Scientist: The target is a tail terminator protein: MNDRDLTIAICGLLGELPGWSWSETGTYPADRVGVFYGPIPDAPDTAVGVRVYGGTDDVEVYGPTRSVQLLIRGARNQPDSADKLASLAFLMMQGRMRTGGINHIQRTSFGPLGADGNGREERSENYTIQLDNLEAVLGFAIGAFGIDPFGV

The starting binder is a nanobody: QVQLQESGGGLVQAGGSLRLSCAASGRTFSIYTVGWFRQAPGKEREFVAAVRPLLGITYNADSVKGRFTISRDNAKNTVSLQMNSLKPEDTAVYYCAAGTSNSLDGDDFPYWGQGTQVTVSS

Folding the sequences together gives this model.
């Protein structure tokens, strides 16, 4: 799974929350929590940006890891709004085991970033994501069982 | 790019069953929502069922709820639609579609198969 596909997968996961929306076109009604690939735009007020910013490529022991940041912006003049959104995101992310290339997700750090010029609090949430060791597993499966590789 | 191929269509008696399959090739299938849509002659395309990636949450149109079951197998790059208790009204071309959006609107699905005909005789 490359960084783009991982970012999209996390956006889709967060978009399952009630009242949250993810679409690659990125235009949402003002009453939704908008999920975005990377930077968050000025609207809607409540928004989450998803960004891969690091990781490791060791495939022999635990498989690749990726560092993913959620930038979370809360509603105007509601100082606890970003914290509530982060708690919802944590419920979707933390301890998840997934099919299709994601093995494990764990929050590793978080912190407030202060309010913007419109009184919208911002918060960062950092997760480490363990990806499946697909190349090692695939090599074994082809040799032992003749399994056809999944595309890319 | 994802390429999709439907199979399993055919002619069936009312009250019978069919199992449609959607096979994918290309990019990682596991990040896509896969949906089934259908179009009867002279009608607009309608949503039938979808399965989300990762959590595997499923959605069904009200007209097929309790009769159709969607499932996915990421190891085989396939999505299946089990269609039970078929009615003449289910007669249509069935399309497999894939996209990453949480929307179930067909316009938000960029990848489509060629379609497979399902005909339910009375």
């Amino acid at each position: 799974m490359n960084d783009r596909d991982l970012t999209i997968a996390i956006c889709g996961l967060l978009g399952e929350l009630p009242g949250w929306s993810w679409s690659e076109t990125g235009t949402y009604p003002a009453d939704r929590v908008g999920v975005f690939y990377g930077p968050i735009p000025d609207a809607p007020d409540t928004a989450v940006g998803v960004r891969v910013y690091g990781g490791t490529d060791d495939v022999e022991v635990y498989g690749p890891t990726r560092s993913v940041q959620l930038l979370i912006r809360g509603a105007r003049n509601q100082p606890d709004s970003a914290d509530k959104l982060a708690s919802l995101a944590f419920l979707m992310m933390q301890g998840r085991m997934r099919t299709g290339g994601i093995n494990h997700i764990q929050r590793t750090s978080f912190g407030p970033l202060g309010a913007d010029g419109n009184g919208r609090e911002e918060r960062s949430e950092n997760y480490t994501i363990q990806l499946d060791n697909l190349e090692a597993v695939l090599g074994f499966a082809i040799g032992a069982f003749g399994i056809d590789p999944f595309g890319v | 790019q994802v390429q999709l191929q439907e199979s399993g269509g055919g002619l069936v008696q009312a009250g019978g069953s069919l199992r449609l399959s959607c096979a994918a090739s290309g990019r990682t299938f596991s990040i896509y929502t896969v949906g089934w849509f259908r179009q009867a002659p002279g009608k607009e395309r309608e949503f039938v069922a979808a399965v989300r990636p990762l959590l595997g949450i499923t959605y069904n149109a009200d007209s097929v709820k309790g009769r159709f079951t969607i499932s996915r197998d990421n190891a085989k790059n396939t999505v299946s639609l089990q269609m039970n208790s078929l009615k003449p009204e289910d007669t249509a071309v069935y399309y497999c579609a894939a996209g990453t959006s949480n929307s179930l609107d067909g316009d938000d699905f960029p990848y489509w198969g060629q379609g497979t005909q399902v005909t339910v005789s009375s």

Where do they meet?

Colleague: The site spans helical target residues, including D5, I8, A9, L13 and E16, and loops at W20 to T25 and around T99. All structures and effects here are computed predictions, judged at the interface, and none is measured.

Scientist: With N102I in CDR3, is binding tightened or loosened?

Colleague: Loosened, the prediction suggests. The binder's asparagine hydrogen-bonds to target E16 and the backbones of G12 and W22. Isoleucine's side chain cannot hydrogen-bond, which may explain why this mutant has no reliable pose.

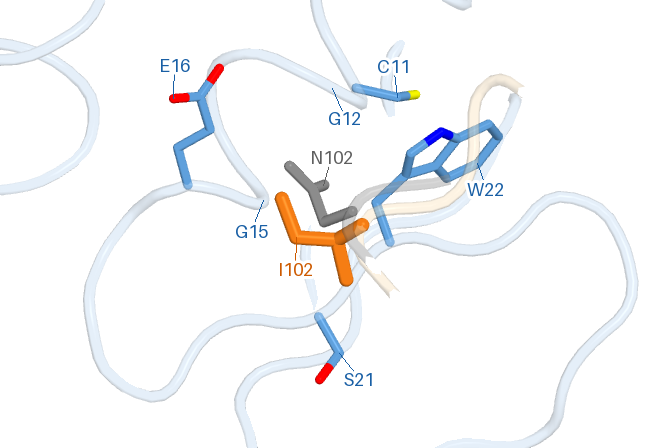
N102I, with the old side chain gray, the new one orange, and target residues including G12, E16 and W22 blue. These views use one predicted model apiece and draw its polar contacts as dashes; only those that persist from model to model count as bonds in the text.

Scientist: What verdict would you give S101R, next door?

Colleague: Unfavourable; predicted binding drops sharply. Serine bonds to the target's W22 backbone and rests against S23. Arginine may be too long for that spot, though its placement is uncertain.

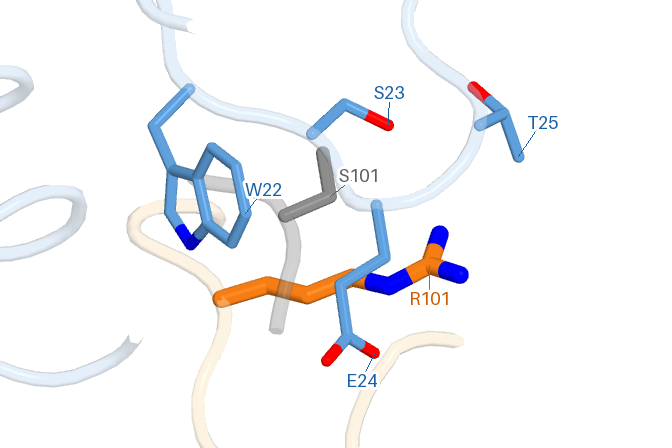
S101R beside target W22, S23 and E24.

Scientist: Does F29H in CDR1 outperform the working design?

Colleague: No, it is predicted to underperform badly. Phenylalanine has no consistent target contact and the mutant cannot be placed confidently, so contacts don't explain this. Perhaps F29 supports its own loop.

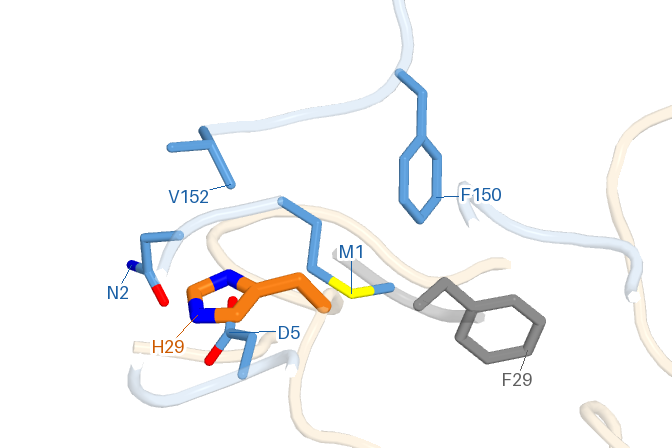
F29H overlaid on the earlier pose, near target M1, D5 and F150.

Scientist: Does L55F/I57M in CDR2 strengthen or weaken the complex?

Colleague: It greatly weakens the modelled complex. Binder L55 lies against target L13 and R96, while binder I57 only grazes target E16. The mutant's pose is unresolved, and either mutation could be responsible.

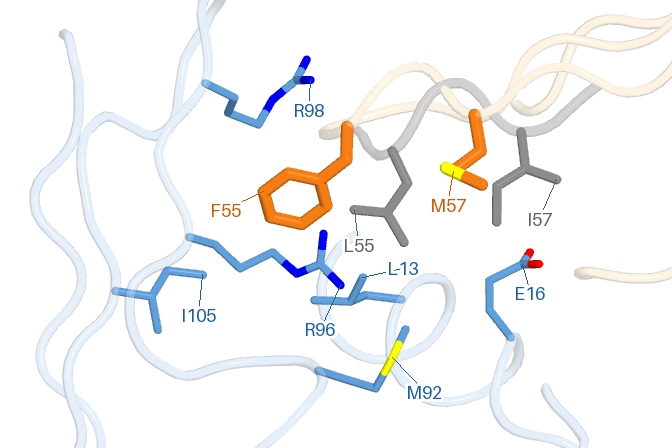
L55F/I57M with target L13, E16 and R96.

Scientist: Tell me whether T28H/L55K affects binding.

Colleague: It seems to: predicted binding is much weaker, with no dependable pose. T28 in CDR1 merely brushes target D5. Lysine puts a charge where leucine meets the target's hydrophobic L13, a plausible cost that can't be separated from the histidine's effect.

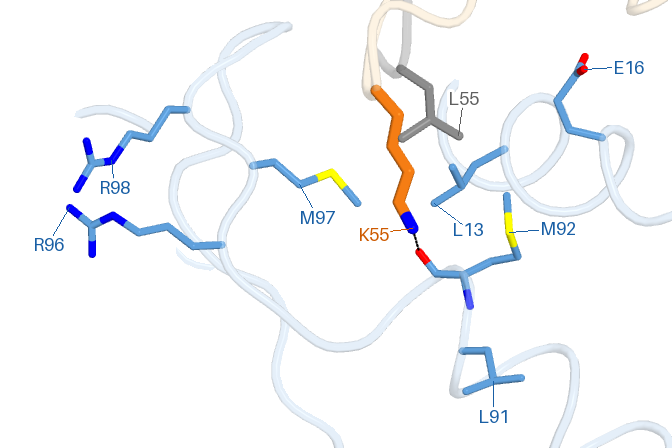
L55K with target L13, M92 and R96.

Scientist: Does T100W in CDR3 undermine what the working design does well?

Colleague: Yes, severely, in the prediction. Threonine touches target I8 and hydrogen-bonds with W22 and E24. Tryptophan's bulk may disrupt that arrangement, although no trustworthy pose shows how.

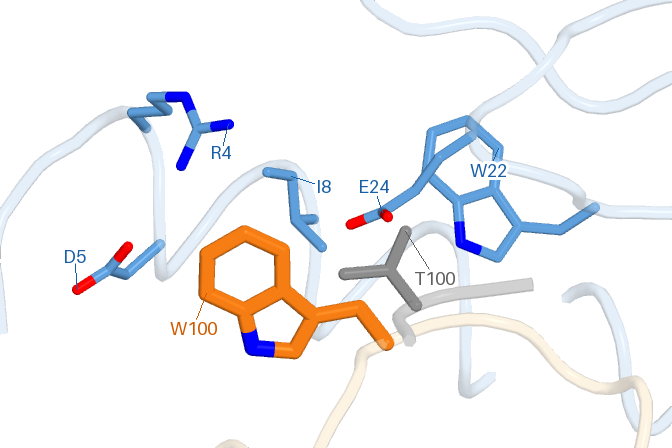
T100W among target I8, W22 and E24.

Scientist: With L54R in CDR2, is binding tightened or loosened?

Colleague: Loosened considerably, as modelled. Leucine nestles against the target's A9 and I102. The mutant's position is unclear, but that nonpolar patch probably suits a charged side chain poorly.

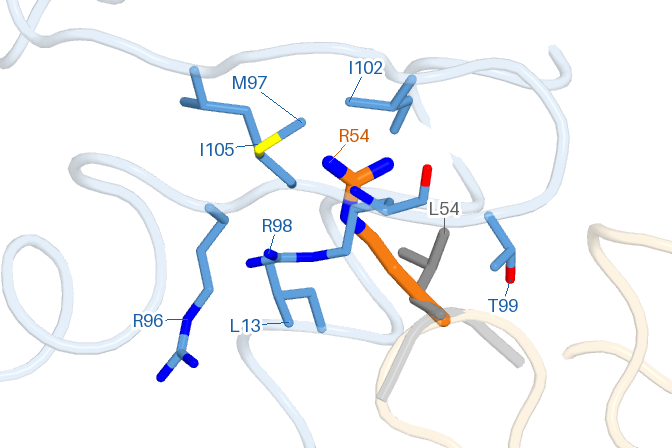
L54R overlaid on the earlier pose, near target L13, R96 and I102.

Scientist: What is your verdict on L54W?

Colleague: Favourable; predicted binding goes up, and this becomes the working design. Tryptophan keeps target A9, trades I102 for L13, E16 and T99, and makes a backbone hydrogen bond to E16. Its broad ring probably covers the helix better while staying uncharged. The pose also shifts: binder L55 gains a backbone bond to target E16 and contact with M92, while binder R27 leaves the like-charged target R4.

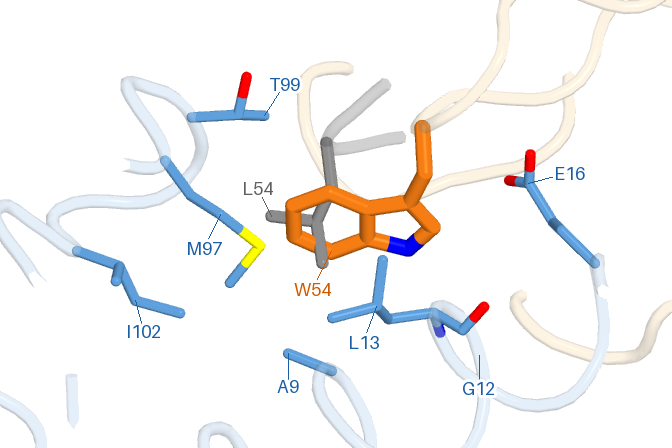
L54W with target A9, L13, E16 and T99.

Scientist: Does S30A/S101A outperform this new working design?

Colleague: No, it is expected to underperform. The serines, in CDR1 and CDR3, now bond to the target backbone at G100 and E24 respectively. Alanine lacks their hydroxyl and both bonds disappear, a likely cause, though each one's share is unknown.

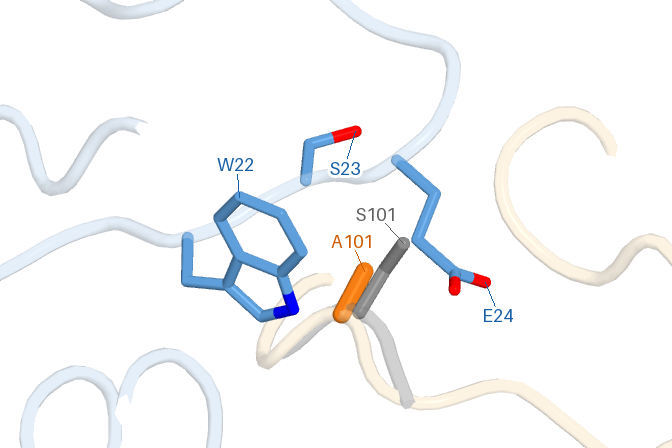
S101A beside target W22, S23 and E24.

Scientist: Does L55V strengthen or weaken the complex?

Colleague: It weakens the predicted complex substantially. The backbone bond to target E16 survives, but packing against E16 and M92 is lost. Valine seems too short to maintain those contacts and offers nothing polar in exchange.

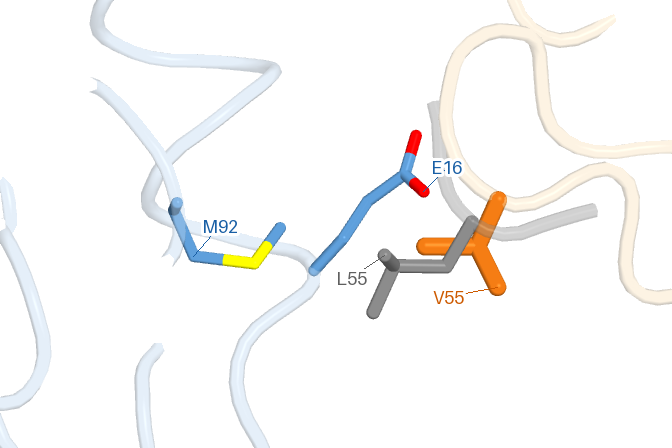
L55V with target E16 and M92.

Scientist: Tell me whether L55T/D108Q affects binding.

Colleague: It seems to: computed binding improves, and both mutations carry forward. Threonine, shaped like valine, also loses target M92, but keeps its E16 contacts and adds a hydrogen bond there through its hydroxyl. In CDR3, glutamine retains aspartate's bond to target T25 and adds one to S23. Either mutation, or both, could supply the gain.

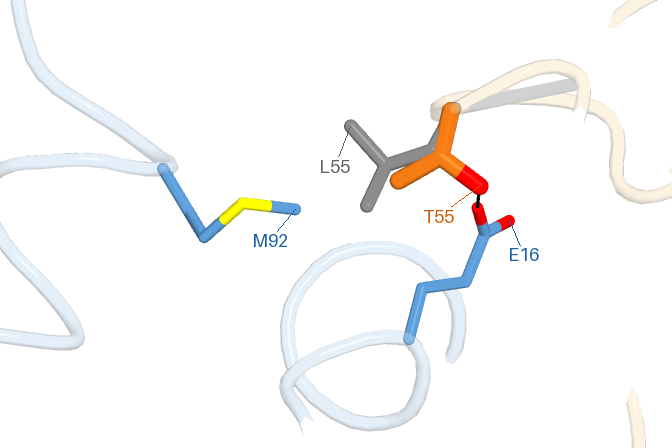
L55T with target E16 and M92.

Scientist: Does S30E undermine the working design?

Colleague: No, it keeps pace in the prediction. Serine now only skims target T99 and G100, whereas glutamate touches G100 and bonds to its backbone. That brings no evident advantage, so serine stays.

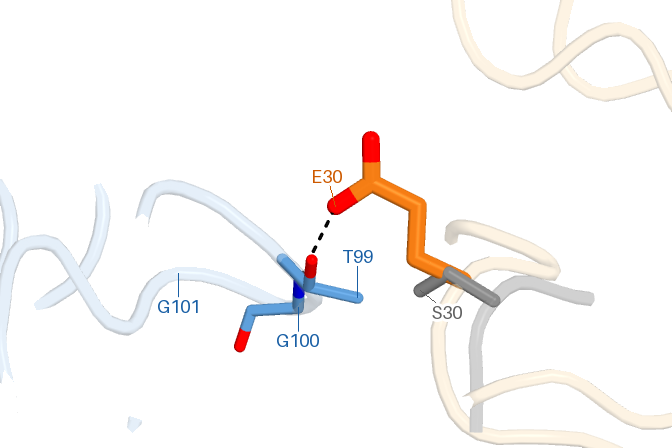
S30E near target T99, G100 and G101.

Scientist: With N102S, is binding tightened or loosened?

Colleague: Tightened, by the look of the prediction, so it joins the working design. Serine preserves asparagine's bonds to the target's G15 and W22 backbones and still touches S21, despite losing packing on G15 and W22. Binder T100 also gains a backbone bond to target E24. A smaller polar side chain may let CDR3 settle better while keeping bonds that isoleucine cannot make.

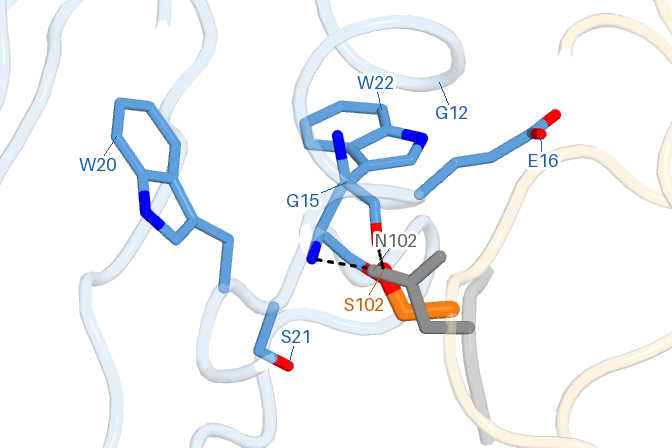
N102S with target G15, S21 and W22.

Scientist: What verdict would you give S101K?

Colleague: Unfavourable; modelled binding falls steeply. Lysine leans on target S23 but gives up serine's bond to the E24 backbone. Binder T100 loses its own contacts with target E24, despite gaining a backbone bond to W22. As with arginine, a long side chain appears to unsettle this loop pairing, even with an acidic residue nearby.

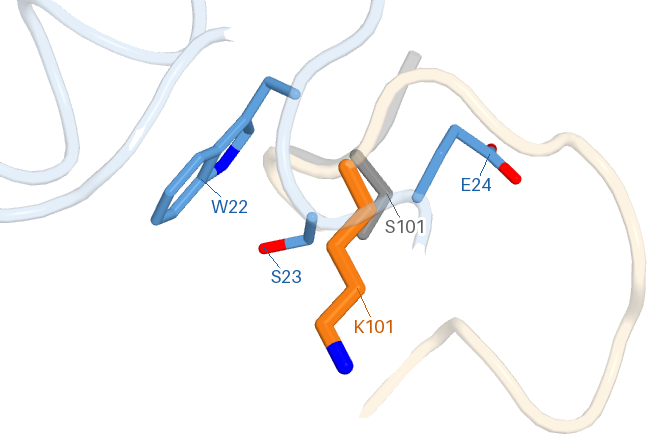
S101K beside target W22, S23 and E24.

Scientist: Does R52H in CDR2 outperform the working design?

Colleague: No, its predicted binding is far poorer. Histidine still touches target E16, as arginine does, but binder W54 and T55 lose their backbone bonds to that glutamate, and W54 stops packing against it. New contacts, including a bond from binder Y59 to target E16, apparently don't compensate. Arginine may help hold the glutamate against CDR2.

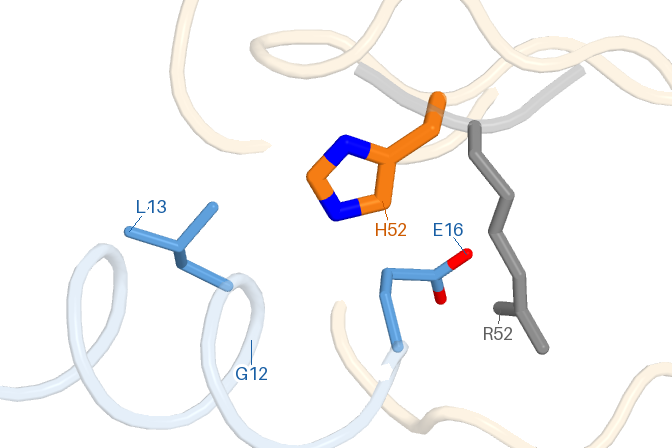
R52H near target G12, L13 and E16.

Scientist: Which design comes out best overall?

Colleague: L54W/L55T/N102S/D108Q, predicted to bind far better than the start, with a confidently modelled interface: QVQLQESGGGLVQAGGSLRLSCAASGRTFSIYTVGWFRQAPGKEREFVAAVRPWTGITYNADSVKGRFTISRDNAKNTVSLQMNSLKPEDTAVYYCAAGTSSSLDGDQFPYWGQGTQVTVSS

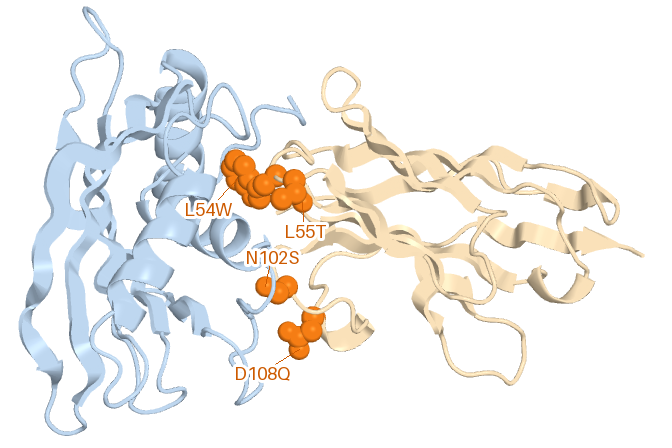
The final complex, with the target pale blue, the binder pale orange and the mutated side chains as orange spheres.

Scientist: So what does this target want from a binder?

Colleague: The predictions favour a CDR2 gathered around target E16: arginine at binder position 52, a broad aromatic at 54 that also covers target A9 and L13, and a hydrogen-bonding threonine at 55. In CDR3, they favour small hydroxyl-bearing residues at 100 to 102, bonding to target G15, W22 and E24, often at the backbone. Glutamine at binder 108 reaches target S23 and T25, though it and threonine 55 are supported only as a pair. In CDR1, R27 keeps a salt bridge to target D5.

They disfavour bulk at binder positions 100 and 101, isoleucine at 102, arginine at 54, valine at 55, histidine at 29 or 52, and removing the hydroxyls at 30 and 101 together.